Scientist: What are we working with?

Colleague: The target is a DUF1844 domain-containing protein from a Myxococcales bacterium, possibly just one domain of it. The binder is a nanobody, numbered straight along its chain rather than by an antibody scheme.

Target sequence: MTDQSKTKKSEGSSIDFSGFVLSLAQSAAIDLGDAPHKDTGKVERDLPQAKQTIDILHLLRAKTQGNLDGDETRLLDGLLYQLQISFVEAQQLKK

Starting binder sequence: QVQLVESGGGLVQAGGSLRLSCAASGLTRSRYAFGWFRQAPGKEREFVAAITADGSANYADSVKGRFTISRDNSKNTQYLQMNSLKPEDTAVYYCAASLFNMMDSARAYQYWGQGTQVTVSS

In silico complex, binder last:
Amino acid sequence: MTDQSKTKKSEGSSIDFSGFVLSLAQSAAIDLGDAPHKDTGKVERDLPQAKQTIDILHLLRAKTQGNLDGDETRLLDGLLYQLQISFVEAQQLKK
Amino acid sequence: QVQLVESGGGLVQAGGSLRLSCAASGLTRSRYAFGWFRQAPGKEREFVAAITADGSANYADSVKGRFTISRDNSKNTQYLQMNSLKPEDTAVYYCAASLFNMMDSARAYQYWGQGTQVTVSS
């Protein structure tokens, strides 16, 4: 039997989990006001949207439990930790 | 948009020193991690040094003890002091910034400068 991952599969996918969660985390950070929006160049907080994205990352962590390698686990846990700190700080700026 | 602009590159003899600077604009908070990467001709880009928003620094083994990264949060600027330079340090040096403290992988950096040439002659 040929490796069925058939060569192209054995090289990995064009999308990987680490890249995906980094992209989501960046979107959340932008909505928290940590960086300007790429399309407008302006800083504009959207805390409801940021929370939704953070909740998606939490959902991903729950649904992938037991299926991530060490690097993926460390990345996702680290991103969620940092986003939670940023979220609390962004909430305090509203007050 | 966020822009990173390196300066301070140039030609220097082995054993000499250079100080690279990277000014960041468009950043809204001082929580960015900064990093330096370098790429020699025909080689892959490699990690050199990084510093978190809180000031913790990390270095590639090849530069430990010779290079020092620092930052000035009031100016959103980072610096790389390079001492005891060797011909092997010749490369284009890239400034990078990350929204996150994931320090030694290029994929963790969202913003990149255009690079500055450092040439160390024998």

Every structure and every binding effect we discuss, however plausible, is computed, not measured.

Scientist: What does the site look like?

Colleague: In the model, the binder sits on target helices with a greasy face: Leu22, Ala25, Ala29, Leu75, Leu79 and Leu83. Gln26 and Gln82 add polar spots, and Asp16, Asp34 and Glu89 add negative charge. The binder's CDR3 covers the helices, with Phe100 among the leucines and alanines, while its CDR1 lies near the loop holding Asp34.

Scientist: The first trial is R31F+N101L+R107G+Y111E, one swap in CDR1 and three in CDR3. Better binder, worse binder, or equivalent?

Colleague: Worse binder, by a large predicted margin, so the starting design stays the current lead. There, Arg31 forms salt bridges with the target's Asp34 and Glu89, Arg107 does the same with Asp16, and Asn101 hydrogen-bonds to Gln82 through its backbone. Tyr111 makes only slight contact. The variant has no reliable modelled pose, so its new contacts can't be read. Losing two positive charges opposite acids is a likely factor, but the four swaps can't be separated.

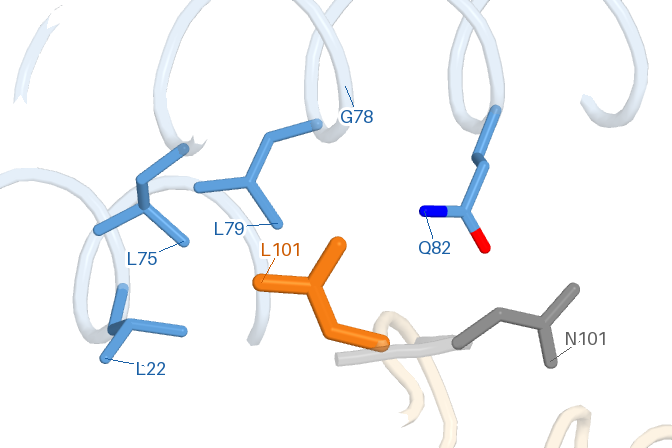
N101L, with the old side chain in gray, the new one in orange and the target's Leu22, Leu75, Gly78, Leu79 and Gln82 in blue, the variant laid onto the earlier design's pose. In every panel, a dashed line is a polar contact in that particular model; the discussion ignores those that don't recur across predictions.

Scientist: Next is A53S, in CDR2. Does it give the target a stronger partner than the current lead?

Colleague: No, the prediction is a roughly equivalent one, and the lead is unchanged. Neither Ala53 nor Ser53 steadily touches the target, which probably explains the small effect. Nearby in CDR1, Arg29 picks up a salt bridge with Glu89 while Arg31 loses its bridge to Asp34.

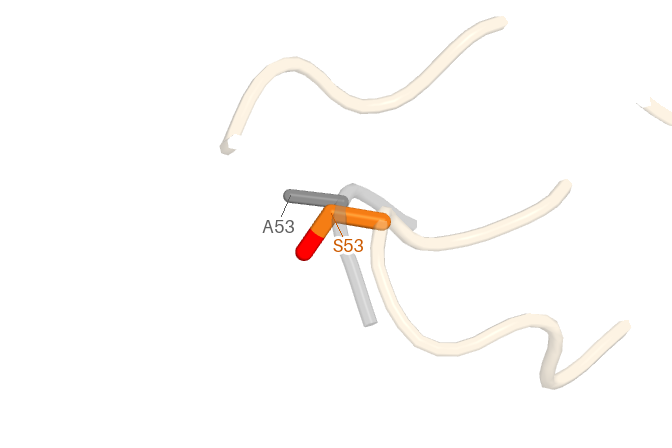
A53S, with no target residue close enough to be drawn.

Scientist: Does G26W+T28L+F100L+M102L sacrifice binding strength? That is two swaps in CDR1 and two in CDR3.

Colleague: Yes, a great deal of predicted strength is sacrificed, and the lead stays. In the lead, Thr28's side chain hydrogen-bonds to the backbone of Gly33 and Asp34, Phe100 packs among Ala25, Gln26, Ala29, Leu79 and Leu83, and Met102 rests on Leu75 and Gly78. Gly26 is only near Pro36. The model can't place the variant with confidence. Leucine can't make Thr28's hydrogen bond, which may contribute, but no single swap can be blamed.

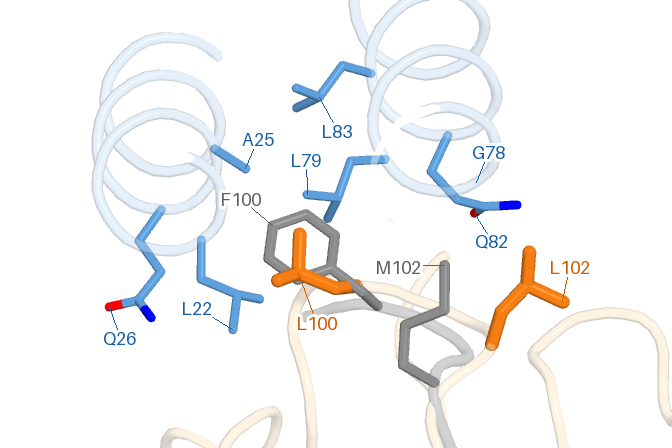
F100L and M102L, with the target's Leu22, Ala25, Gln26, Gly78, Leu79, Gln82 and Leu83.

Scientist: Now R31K+M103P+Q110K, again spanning CDR1 and CDR3. An upgrade or a downgrade?

Colleague: An upgrade, in the prediction, and this triple variant becomes the current lead. Lys31 keeps the salt bridges to Asp34 and Glu89 and adds a hydrogen bond to Ser86. Residue 103 has no steady target contact before or after, and residue 110 packs on Gln26 either way. Phe100 gains Gln82 and loses Ala29. The retained positive charge at 31 suits the acids, but which swap brings the gain is unresolved.

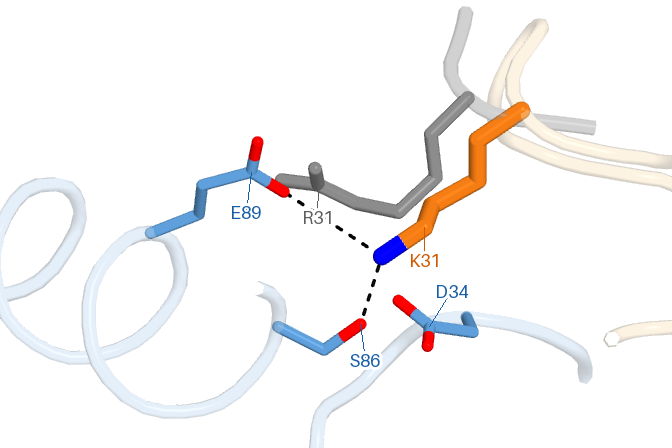
R31K, with the target's Asp34, Ser86 and Glu89.

Scientist: On that lead, take G26L+R29S+L99F+F100W. Better binder, worse binder, or equivalent?

Colleague: Worse binder, and the predicted drop is large; the lead holds. Arg29 had salt bridges with Asp34 and Glu89, and Ser29 has no steady contact. Phe99 still packs on Ala29 but trades Ala35 for Asp34. Trp100 stays among Ala25, Leu79, Gln82 and Leu83, swapping Gln26 for Ala29. The whole pose shifts, and Lys31 loses its bridge to Glu89. The lost charge pairing is a plausible part of the cause, though the swaps came together.

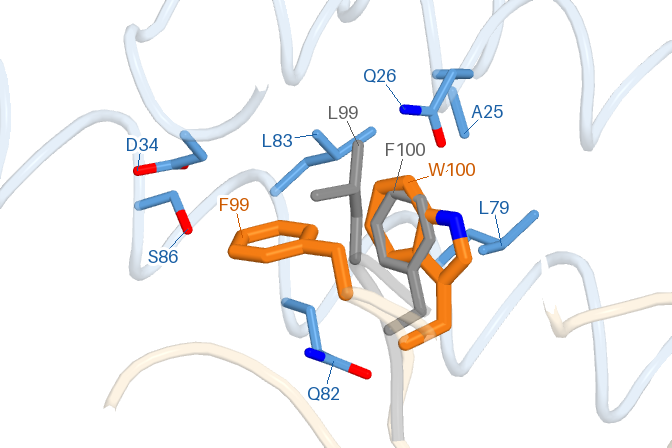
F100W and L99F, with the target's Ala25, Gln26, Asp34, Leu79, Gln82, Leu83 and Ser86.

Scientist: M102F is a single swap in CDR3. Does it make a stronger partner than the current lead?

Colleague: Yes, a stronger partner is predicted, and M102F joins the lead. Met102 and Phe102 pack on the same residues: Leu75, Gly78 and Leu79. With nothing else altered, the gain belongs to this swap. Perhaps the aromatic ring covers that greasy patch more fully.

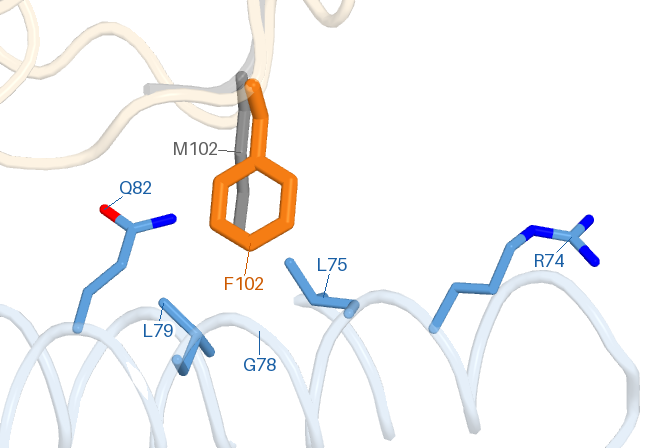
M102F, with the target's Arg74, Leu75, Gly78, Leu79 and Gln82.

Scientist: Does F100N, also alone, sacrifice binding strength?

Colleague: Yes, the predicted loss is large, so Phe100 stays. Phe100 touches Ala25, Gln26, Leu79, Gln82 and Leu83. Asn100 keeps only Ala25 and Leu79, and its side chain adds a hydrogen bond to Ala25's backbone. That bond doesn't make up the difference; a small polar group seems a poor replacement for a ring among greasy side chains.

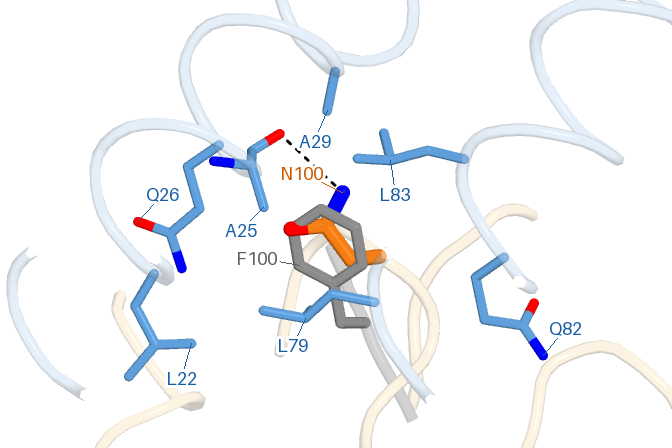
F100N, with the target's Leu22, Ala25, Gln26, Ala29, Leu79, Gln82 and Leu83.

Scientist: Consider L27D+K31E+L99F, two swaps in CDR1 and one in CDR3. Upgrade or downgrade?

Colleague: A downgrade, and a big one by prediction; the lead is kept. Lys31 pairs with Glu89 and hydrogen-bonds to Ser86, Leu99 packs on Ala29, Asp34 and Ala35, and Leu27 just reaches Ala35. The variant's pose is too uncertain to read. Glu31 would put negative charge near Glu89, so repulsion is a reasonable suspicion, with the other two swaps also in play.

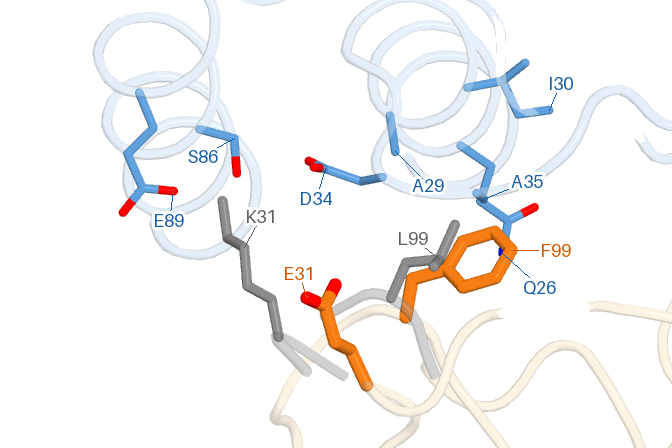
L99F and K31E, with the target's Gln26, Ala29, Ile30, Asp34, Ala35, Ser86 and Glu89.

Scientist: What about G26E+F100Y+K110Q? Better binder, worse binder, or equivalent?

Colleague: Worse binder, again by a wide predicted margin, and the lead remains. Tyr100 still packs on Ala25 and Leu79, gains Leu22, and hydrogen-bonds to the backbone of Ala25 and Gln26, but it no longer packs on Gln82 or Leu83. Gln110 has a weaker hold on Gln26 than Lys110, and Glu26 has no steady contact. Tyrosine's added polar group may suit this greasy spot less well, though the trial doesn't isolate it.

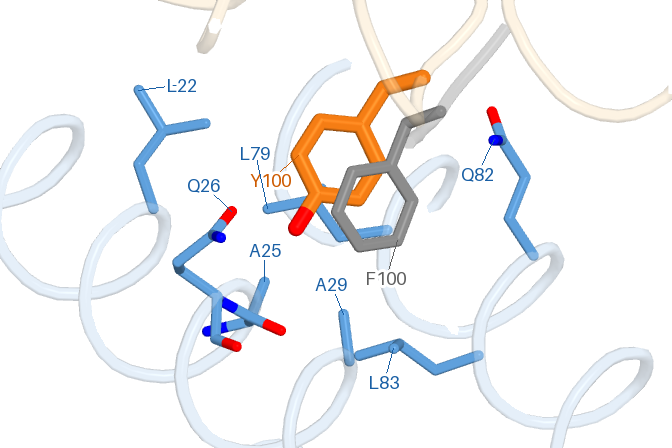
F100Y, with the target's Leu22, Ala25, Gln26, Ala29, Leu79, Gln82 and Leu83.

Scientist: Could R29D+F100I+N101I+F102L give a stronger partner than the current lead?

Colleague: No, a much weaker one is predicted, and nothing is carried forward. In the lead, Arg29 pairs with Asp34 and Glu89, Phe100 and Phe102 cover the greasy helix face, and Asn101's backbone bonds to Gln82. The variant has no trustworthy pose. Asp29 would bring negative charge towards those acids, a likely penalty, but both aromatic rings vanish at the same time.

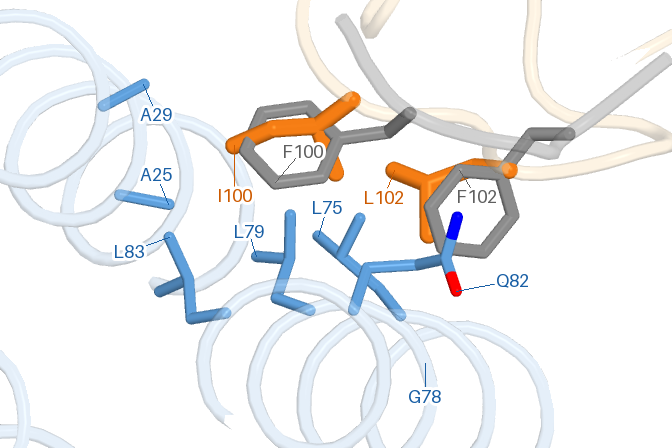
F100I and F102L, with the target's Ala25, Ala29, Leu75, Gly78, Leu79, Gln82 and Leu83.

Scientist: Does G26L+K31R+F100W+Y111F sacrifice strength?

Colleague: Yes, heavily, according to the prediction, so the lead stands. Yet Arg31 keeps the bridge to Glu89 and the bond to Ser86, and even adds a bridge to Asp34. Trp100 gives up Gln26 for Ala29, Leu99 loses Ala35, and residue 111 goes from slight contact to none that is steady. Tryptophan's extra bulk may fit poorly, but the contacts don't settle the cause.

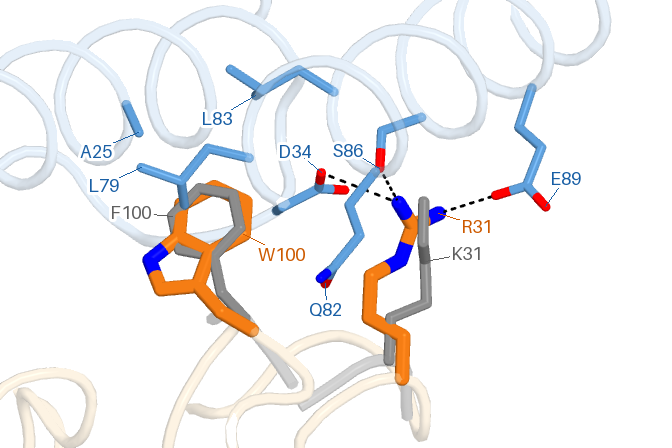
F100W and K31R, with the target's Ala25, Asp34, Leu79, Gln82, Leu83, Ser86 and Glu89.

Scientist: A106E puts a negative charge in CDR3. Upgrade or downgrade?

Colleague: Neither; the prediction is a sideways move, and the lead is unchanged. Residue 106 has no steady target contact with either side chain, so the new charge probably has little to act on.

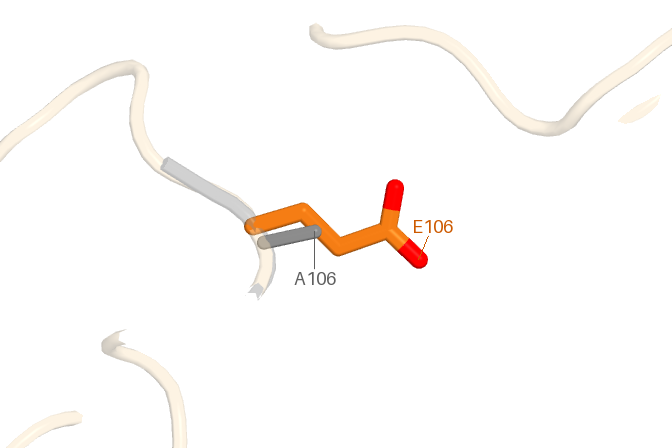
A106E, with no target residue close enough to be drawn.

Scientist: And F34M, in CDR1: better, worse, or equivalent?

Colleague: Equivalent, as predicted, and the lead stays put. Neither Phe34 nor Met34 steadily touches the target, which fits the small effect. Arg107 does gain packing on Ser18, without a clear benefit.

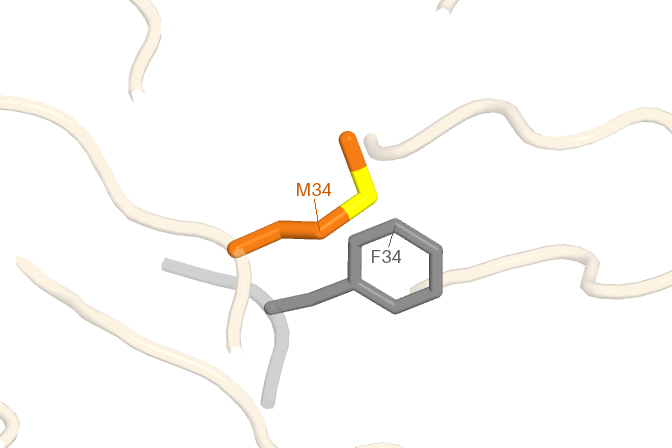
F34M, with no target residue close enough to be drawn.

Scientist: Does L27I+R29Q+K31I+L99R offer a stronger partner than the current lead?

Colleague: No, a far weaker one is predicted, and the lead is retained. Arg29 and Lys31 supply the salt bridges to Asp34 and Glu89, while Leu99 packs on Ala29, Asp34 and Ala35. The variant can't be placed reliably. Removing both positive charges beside the acids probably hurts, although Arg99 also replaces a greasy contact with a charged one.

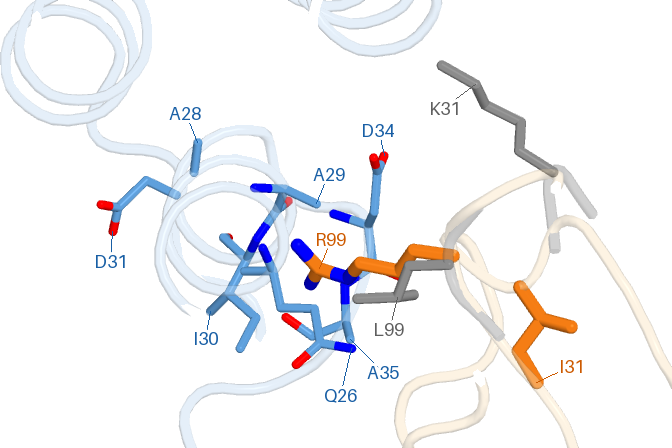
L99R and K31I, with the target's Gln26, Ala28, Ala29, Ile30, Asp31, Asp34 and Ala35, the variant laid onto the earlier design's pose.

Scientist: Does R29Y+L99N+F102Q+Y111M sacrifice binding strength?

Colleague: Yes, a large predicted loss, and the lead survives. Tyr29 has no steady contact where Arg29 had its salt bridges. Asn99 hydrogen-bonds to Gln26 and to Asp34's backbone, but of Leu99's packing it keeps only Ala29. Gln102 holds on to Leu75 alone, and Met111 makes slight contact, much as Tyr111 did. Polar side chains replacing greasy ones at 99 and 102 may be costly, but the shares are unknown.

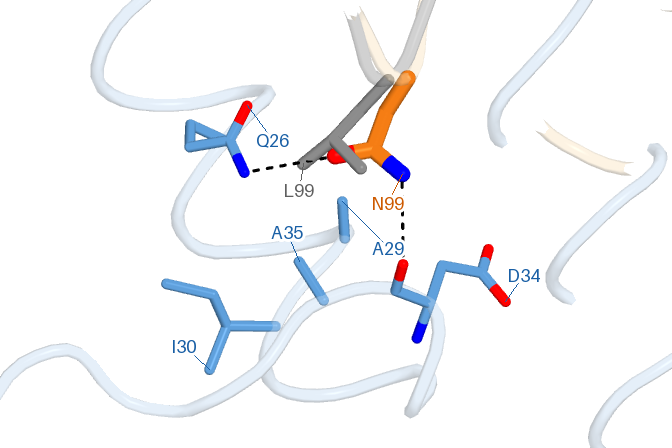
L99N, with the target's Gln26, Ala29, Ile30, Asp34 and Ala35.

Scientist: Y32S+A53S+S105L+A106E covers all three CDRs. Upgrade or downgrade?

Colleague: An upgrade, by prediction, and all four swaps enter the lead. The contacts don't explain it: residues 32, 53 and 106 have no steady target contact before or after, Leu105 only grazes Leu75, and Thr28 loses its packing on Val43. A53S and A106E were each about neutral alone on earlier leads, but Y32S and S105L have no solo trial, so the source stays open.

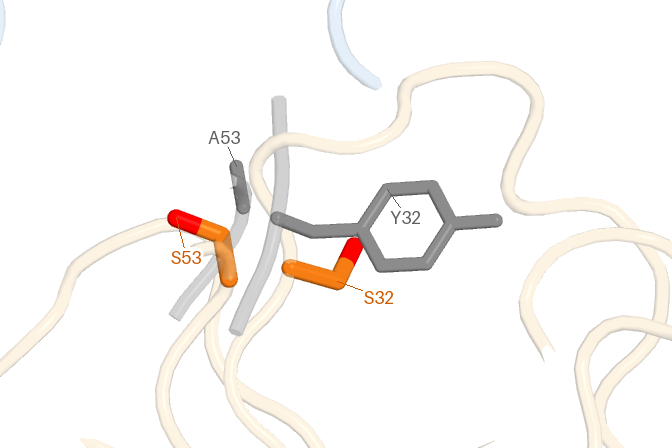
Y32S and A53S, with no target residue close enough to be drawn.

Scientist: So which design finishes on top?

Colleague: This one, predicted to be far better than the start. It combines R31K+M103P+Q110K, M102F and Y32S+A53S+S105L+A106E.

Final binder sequence: QVQLVESGGGLVQAGGSLRLSCAASGLTRSKSAFGWFRQAPGKEREFVAAITSDGSANYADSVKGRFTISRDNSKNTQYLQMNSLKPEDTAVYYCAASLFNFPDLERAYKYWGQGTQVTVSS

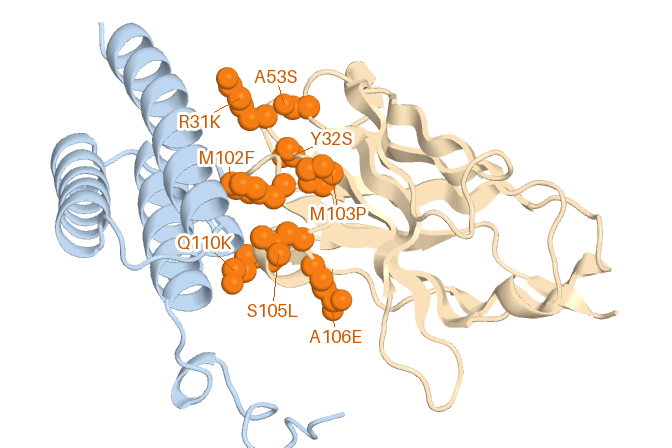
The whole final complex, with the target in pale blue, the binder in pale orange, and the side chains that differ from the start as orange spheres.

Scientist: What does this target want from a binder, then?

Colleague: The predictions favor aromatic, greasy side chains against the helices. Phe100 is the clearest case: asparagine alone costs a lot, and combinations with leucine, isoleucine, tyrosine or tryptophan there all fare badly. At 102, phenylalanine beats methionine directly; leucine and glutamine appear only in losing mixtures. Leu99 packs on Ala29, Asp34 and Ala35, and every mixture replacing it does poorly.

Near Glu89, position 31 favors positive charge. Lysine is in the final design, but K31R sits in a losing mixture, so charge alone isn't enough. Arg107 pairs with Asp16, and its only replacement, glycine, comes in a losing group. Arg29 is less certain: all four mixtures that change it lose, yet it has no steady contact in the final model. Asn101 bonds to Gln82 through its backbone, so the value of its side chain is unclear.

What to avoid is negative charge facing Asp34 and Glu89, and small polar groups in the greasy centre. Positions 34, 53 and 106, away from the target, tolerate the single swaps tried.